The target was ribosomal protein uL5 from Aquifex aeolicus: MSATETKYVPRLYKKYKEEVVPILQKKFNYKSPMQIPRLQKIVVNMGVGEAVQDIRQLERAVEDLRAITGQQPVITRARKSEAGFKLRKGMPIGCKVTLRKERMWDFLDKLISVALPRVKDFKGLSPRSFDGRGNYAFGIAEQIVFPEIDYDKVDRIRGMDIIINTTAETDEEAFWLLSLLGLPIRSM

The starting design was a 91-residue minibinder: GETLYDILRRNRRDPDRFAREGVRYIEENYGLEEEDRALLHYRLRRLLESPRLMARFRRARRRSKERMSPEEFEEADDNVFIQFLYMMQHQ

Predicted structure:
């Protein structure tokens, strides 16, 4: 294998390795590098209940997620039939993208540096949105905060959920991991 | 027993407790994958924090209840709730 002098390294991954890891190790006194929390994946999810009546809404959501993440979304489907919603098991009800590695780090960087600053009246993310196992989730109300969305072509504002899965064992460790990476979570 | 809607009613002024208890209830009775756990925790909390989402949920639940016998609805109540959680979107 030929040696190369440069390889692409996401900016935020470099920050993680060089700045965040040492701080976490000192703060929590980890005994092994394996104990230091890492990001596992980021899931971007759009629920599209309207797809039951108008599949074009799902198609638009898929286009939005593909543009935002650079990755083809998978369709999420009903787990059980439900007469009240006119659902059959397997009917499409939304879409999601699971981001890992370089795409995950680049998306997180864009989220922190570009999308969140565009949120109207943004006052920080809730510190209460950890799930008790070191994972974090929150919502973006309008897809238009992402630069890949052409405002002139938007026919409907739609939101999404951002789920950040980590290897942290506790919410406190996950809070410090994400905050040190620059995610603007409010203090307690 | 107790249903997810019962958990909502006794926690309607405490979104943090509702999210914790609701997610635990769903996990114990129906199972959850890791990414869905975090998603549903957030959505349960969001449901109590948004009057618009709560109104949509109550309308959807009422429609389901009207389409079934009381016995059928009692068995479907959790599914109605859980499917709403997966279908809901930000305003």
């Amino acid at each position: 294998m030929s040696a190369t002098e440069t390889k692409y390294v996401p900016r935020l991954y470099k920050k993680y390795k060089e700045e965040v890891v040492p701080i976490l190790q000192k703060k929590f006194n980890y005994k092994s590098p394996m104990q230091i929390p890492r990001l596992q994946k980021i899931v971007v999810n759009m629920g599209v209940g309207e797809a039951v009546q108008d599949i074009r809404q799902l198609e638009r959501a898929v286009e939005d997620l593909r543009a935002i993440t650079g990755q083809q979304p998978v369709i999420t489907r009903a787990r059980k039939s439900e007469a009240g919603f006119k659902l059959r098991k397997g009917m499409p009800i939304g879409c999601k993208v699971t981001l890992r590695k370089e795409r995950m780090w680049d998306f997180l960087d864009k989220l922190i540096s570009v999308a969140l600053p565009r949120v109207k009246d943004f006052k920080g993310l809730s510190p209460r949105s950890f799930d008790g196992r070191g994972n974090y989730a929150f919502g973006i109300a309008e897809q238009i905060v992402f630069p890949e969305i052409d405002y002139d072509k938007v026919d409907r504002i739609r939101g999404m959920d951002i789920i950040i899965n980590t290897t942290a064992e506790t919410d406190e460790e996950a809070f410090w991991l994400l905050s040190l990476l620059g995610l603007p979570i409010r203090s307690m | 027993g107790e249903t997810l809607y019962d958990i909502l009613r006794r926690n309607r002024r405490d979104p943090d407790r509702f999210a914790r208890e609701g997610v635990r209830y769903i996990e114990e009775n129906y199972g959850l994958e890791e990414e869905d756990r975090a998603l549903l925790h957030y959505r349960l909390r969001r449901l109590l924090e948004s009057p618009r989402l709560m109104a949509r949920f109550r309308r959807a639940r009422r429609r389901s209840k009207e389409r079934m016998s009381p016995e059928e609805f009692e068995e479907a109540d959790d599914n109605v709730f859980i499917q709403f959680l997966y279908m809901m979107q930000h305003q």

Binder helix 3 lay across target strands carrying A137, F138, D161 and I163, beside a charged loop bearing R128, D131 and R133. Helix 5 covered the target's hydrophobic patch of F85, L87 and I93, and the following loop reached target G139 and G159.

All structures and binding effects here were computed, and none were measured. Each step was compared with the baseline, the best design up to that point.

## Step 1: N79R, M87Y

The N79R/M87Y variant showed probably reduced binding in the prediction and was dropped. Binder R79 moved from target K80 to G84 and F85. Y87 kept target I93 but traded G49 and F85 for E50 and A78, and the binder shifted. The rigid ring may have fitted less easily than methionine, though neither substitution was isolated.

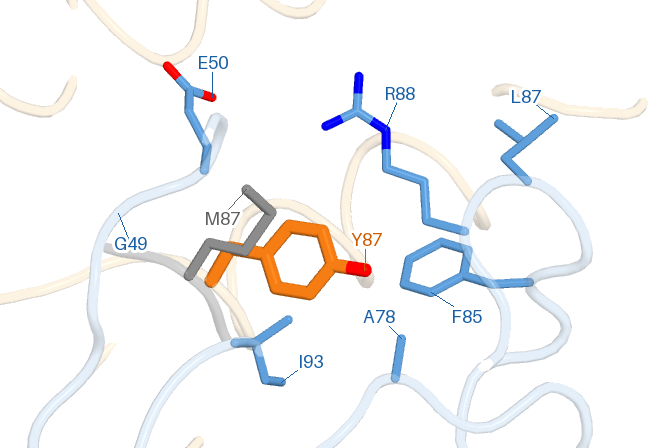
M87Y, with the old side chain gray, the new one orange, and target residues including G49, E50, F85 and I93 blue. Each close-up shows one of several predicted models, with close polar atoms joined by dashes; the text goes by what most predictions agree on, which may be fewer bonds.

## Step 2: E34T, D36E, R45Y, Q89Y

Predicted affinity after E34T, D36E, R45Y and Q89Y stood about level with the baseline, which was retained. Binder E36 gained a salt bridge to target R79, Y45 lay against target R128 without arginine's like charge, and Y89 made a backbone hydrogen bond to target G47. T34 stayed peripheral. These apparent gains left the flat result unexplained.

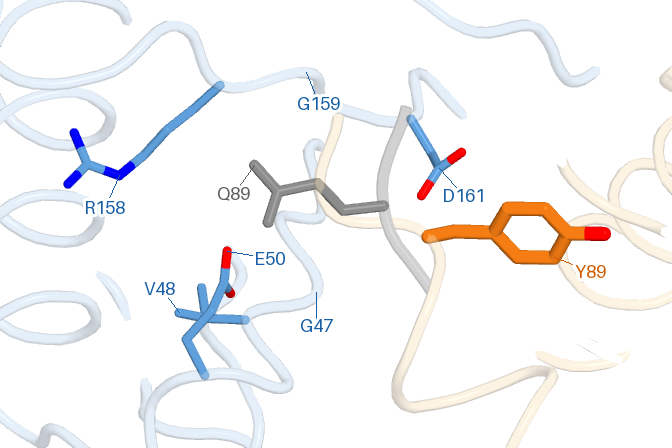
Q89Y beside target G47, V48 and E50.

## Step 3: E27K, R37Q, H41Q, M88Q

The E27K/R37Q/H41Q/M88Q variant showed essentially unchanged modelled binding and was set aside. Binder positions 27 and 37 lost their salt bridges to target R133 and D131, while Q41 added a hydrogen bond to the D131 backbone. Q88, like methionine, only grazed target G47. Those bridges seemed dispensable, or else compensated.

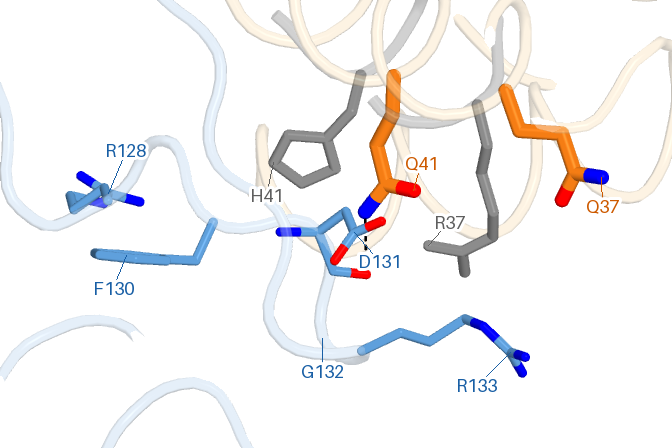
H41Q and R37Q near target D131 and R133.

## Step 4: A76H, M87L

The A76H/M87L variant was predicted to bind much as before and was not kept. Binder H76 reached target E82 with a hydrogen bond. Leucine at 87 retained target F85 and I93 and exchanged G49 for the target's L87, suggesting that another aliphatic side chain could serve this patch.

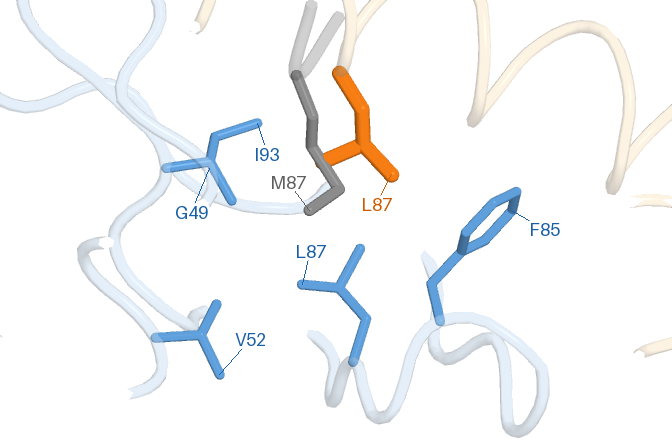
M87L among target G49, F85, L87 and I93.

## Step 5: Y42H, Q89R

Computed affinity after Y42H and Q89R fell below the baseline, so both were discarded. Binder H42 stayed against target A137 and F138 but hydrogen-bonded to D161 instead of the G139 backbone. R89 gained a salt bridge to target E50 while approaching R156. That repulsion may have been costly, but the substitutions were not separated.

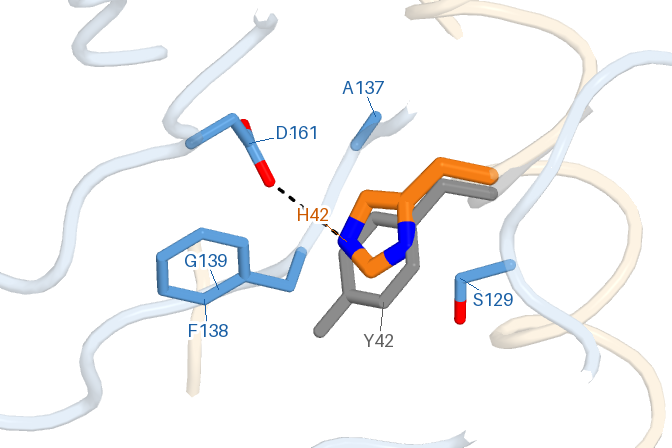
Y42H beside target A137, F138, G139 and D161.

## Step 6: R37Q, H41W, Q89Y, H90R

The R37Q/H41W/Q89Y/H90R variant showed far poorer predicted binding and was rejected. It could not be placed reliably on the target. Binder R37 and H41 had contacted target D131, and H90 had hydrogen-bonded to target M160 and D161. Disturbing both regions with bulkier residues may have been too much.

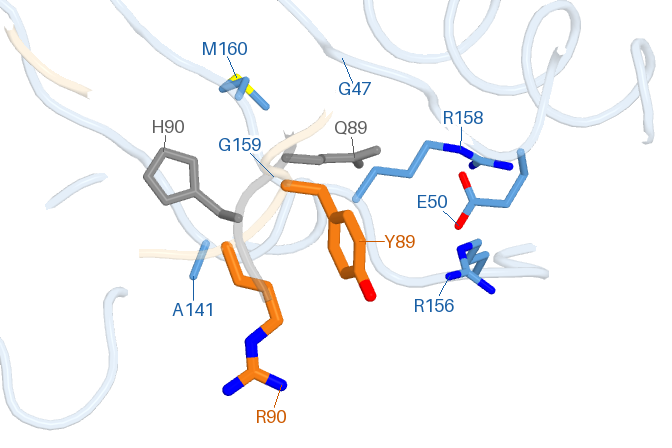
Q89Y and H90R with target G47, E50, G159 and M160.

## Step 7: N79D, M87T

The N79D/M87T variant showed little change in computed binding, and the baseline stayed. Binder D79 added a salt bridge to its existing neighbour, target K80. The shorter T87 kept target I93 but lost G49 and F85. Better charge pairing may have offset poorer packing.

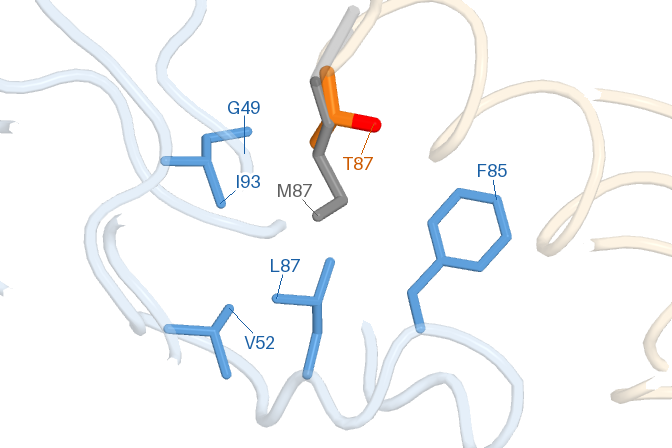
M87T near target G49, F85 and I93.

## Step 8: Y42H, R58E, Y86L, Q89G

Expected affinity after Y42H, R58E, Y86L and Q89G roughly matched the baseline, so none was adopted. Binder H42 preserved tyrosine's hydrogen bond to the target G139 backbone and added one to D161. L86 met target R79, while E58 and G89 made little or no contact. Lost packing elsewhere, against target R128 and F85, may have cancelled any gain.

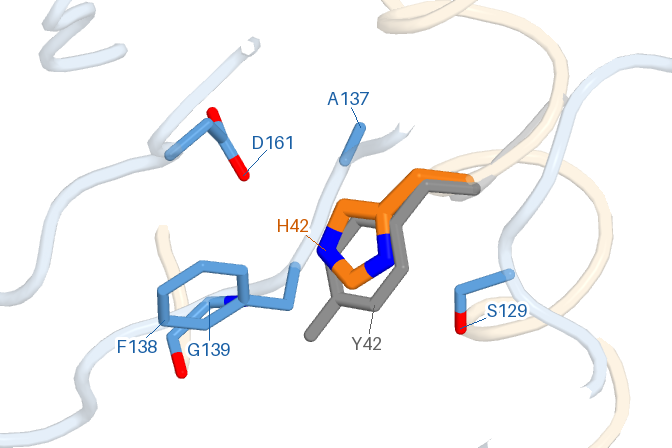
Y42H with target F138, G139 and D161.

## Step 9: H41L, Y42M

The H41L/Y42M variant was predicted, with some doubt, to bind more poorly and was dropped. Binder L41 withdrew from target D131, which also lost its salt bridge to binder R37. M42 still touched target A137 and F138 but lacked the G139 hydrogen bond. Purely hydrophobic replacements perhaps suited this partly polar surface less well.

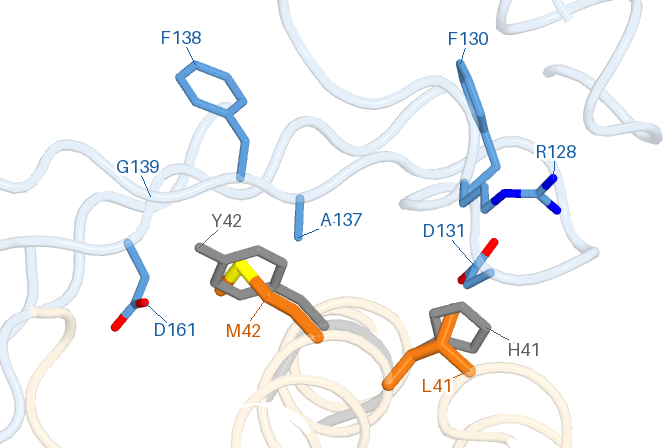
Y42M and H41L near target D131, A137, F138 and D161.

## Step 10: H41N, Y42V

The H41N/Y42V variant showed greatly reduced modelled binding and was discarded. No dependable arrangement of the complex emerged, so new contacts could not be read. Valine plausibly lacked the reach to cover target A137 through G139, although replacing the histidine beside target D131 may also have mattered.

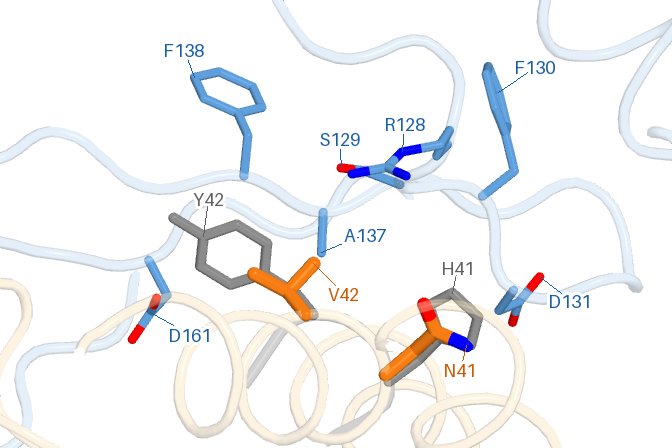
Y42V and H41N with target D131, A137 and F138.

## Step 11: N29H, Y42H, Q83M, Q89G

Predicted affinity after N29H, Y42H, Q83M and Q89G stood above the baseline, and all were carried forward. Binder H42 hydrogen-bonded to target G139 and D161, while binder H90 released D161. M83 gave up glutamine's bond to the target K80 backbone but offered F85 and L87 a nonpolar partner. H29 made no lasting contact, and G89 hardly any. Since step 8 shared Y42H and Q89G, Q83M was a plausible contributor, though never isolated.

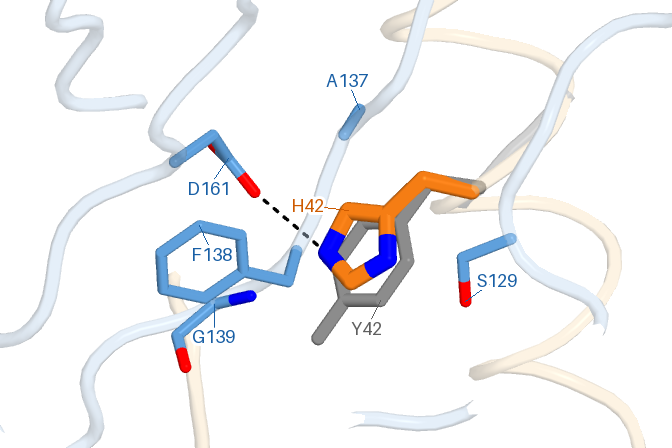
Y42H among target S129, A137, F138, G139 and D161.

## Step 12: S64A, H90Y

The S64A/H90Y variant showed better computed binding and became the baseline. Binder A64 settled against target G84, which serine had only brushed. Y90 covered the same target residues as histidine: G139, I140, A141 and G159. Alanine's helix preference or a larger ring over exposed glycines could have helped.

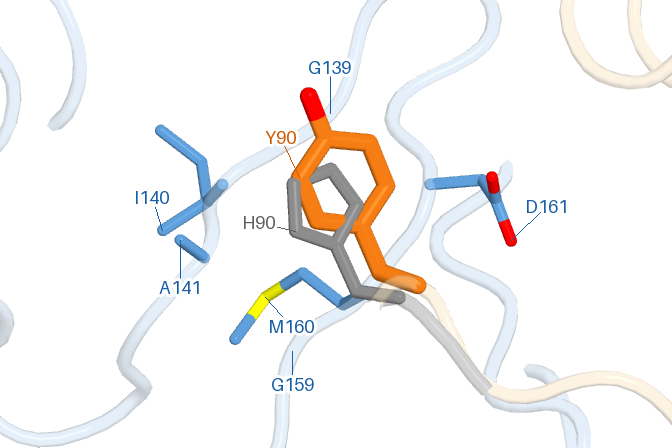
H90Y beside target G139, I140, A141 and G159.

## Step 13: R43K, M87L

The R43K/M87L variant showed about the same predicted binding and was not retained. Binder K43 preserved the salt bridge to target D161. Leucine at 87 kept methionine's packing against target G49, F85 and I93, and the backbone bond to G49. Similar chemistry apparently did the same job.

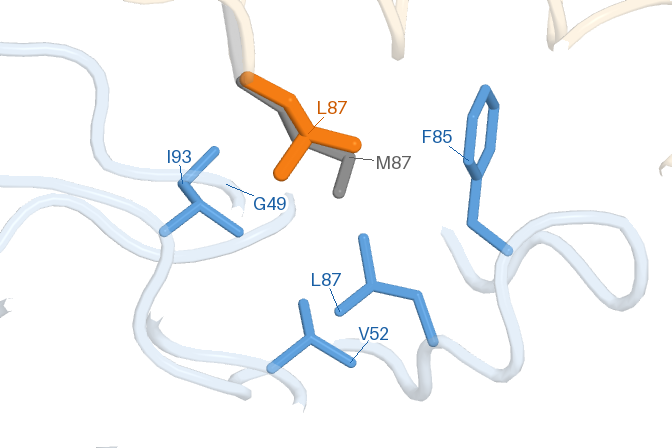
M87L with target G49, V52, F85 and I93.

## Step 14: Y30D, D36Q, L39R, Y90N

Modelled affinity after Y30D, D36Q, L39R and Y90N stood roughly level with the baseline, which remained. Binder D30 paired with target R79 and K80 as Q36 surrendered its R79 bridge. R39 kept leucine's packing and added polar bonds to target N45 and D161. N90 traded some ring packing for hydrogen bonds to target I140, M160 and D161. The cost of desolvating these groups may have absorbed the gains.

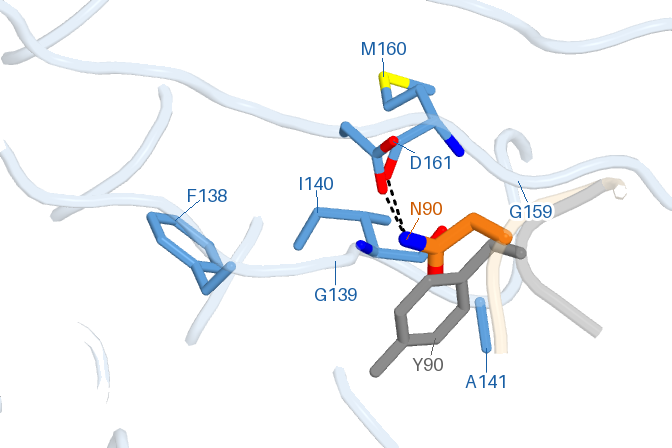
Y90N near target G139, I140, M160 and D161.

## Step 15: R43Q, R58E

The R43Q/R58E variant showed slightly better predicted binding and became the baseline. Binder Q43 replaced the salt bridge to target D161 with a hydrogen bond, while position 58 remained out of contact. The local contacts did not explain the gain, though less positive charge may have suited a site rich in lysine and arginine.

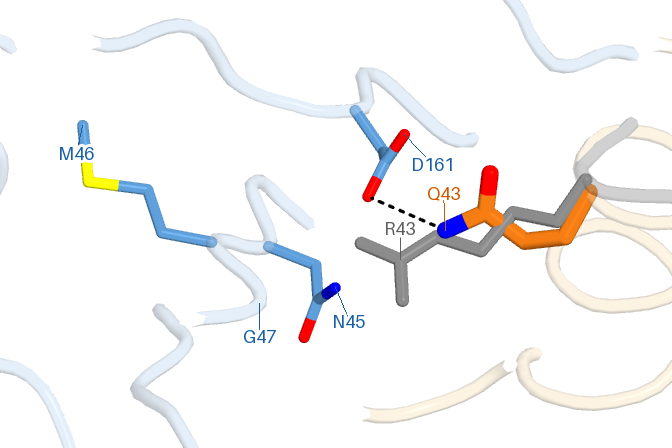
R43Q beside target N45 and D161.

## Step 16: R46Y, R67Q

The R46Y/R67Q variant showed essentially unchanged computed binding and was set aside. Binder Y46 lost a marginal contact with target D161. Q67 gave up arginine's packing and hydrogen bond at target G84 but removed a like charge near K86, possibly an even trade.

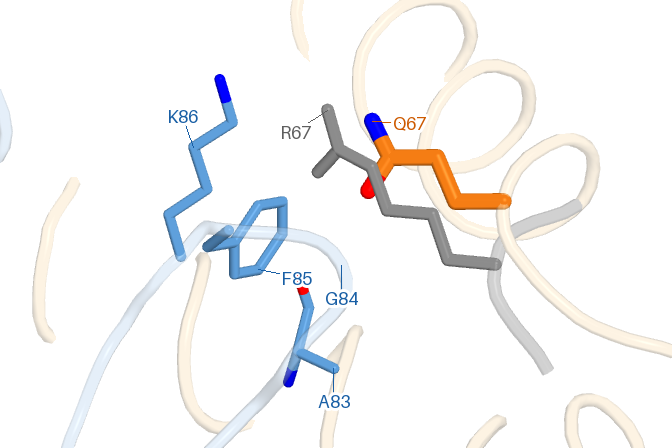
R67Q near target A83, G84 and K86.

## The resulting design

The best design came from step 15 and was predicted to bind far better than the start, with a confidently modelled interface. It carried N29H, Y42H, R43Q, R58E, S64A, Q83M, Q89G and H90Y.

Its sequence was: GETLYDILRRNRRDPDRFAREGVRYIEEHYGLEEEDRALLHHQLRRLLESPRLMARFERARRRAKERMSPEEFEEADDNVFIMFLYMMGYQ

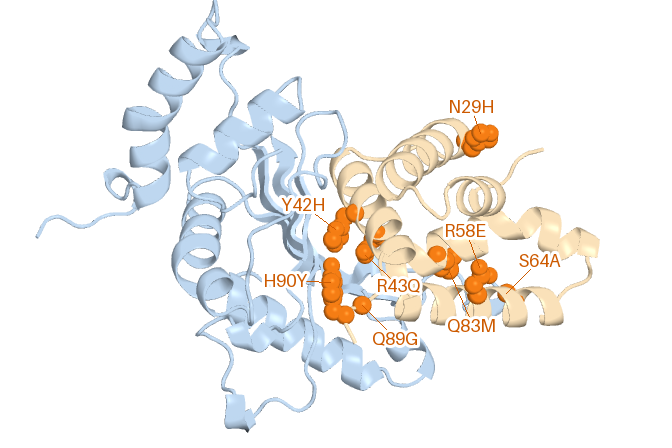
The final complex, with the target pale blue, the binder pale orange and side chains differing from the start as orange spheres.

Because substitutions always came in groups, the preferences at each position remained inferences. The predictions favored rings with hydrogen-bonding groups at binder positions 42 and 90: histidine against target A137 and F138, and tyrosine over target G139 and G159, though asparagine was tolerated at 90. In the final model both rings bonded to target D161, as did binder Q43, where a positive charge seemed unnecessary.

Over the target's F85, L87 and I93, they favored flexible nonpolar side chains, with methionine at binder 83 and methionine or leucine at 87. A small residue at binder 64 suited target G84, and acidic binder residues at 16, 35 and 36 complemented the basic rim.

The predictions disfavored combinations that put aliphatic residues at binder 42 while replacing H41, or that included tryptophan at 41, tyrosine at 87, or arginine at 79, 89 or 90.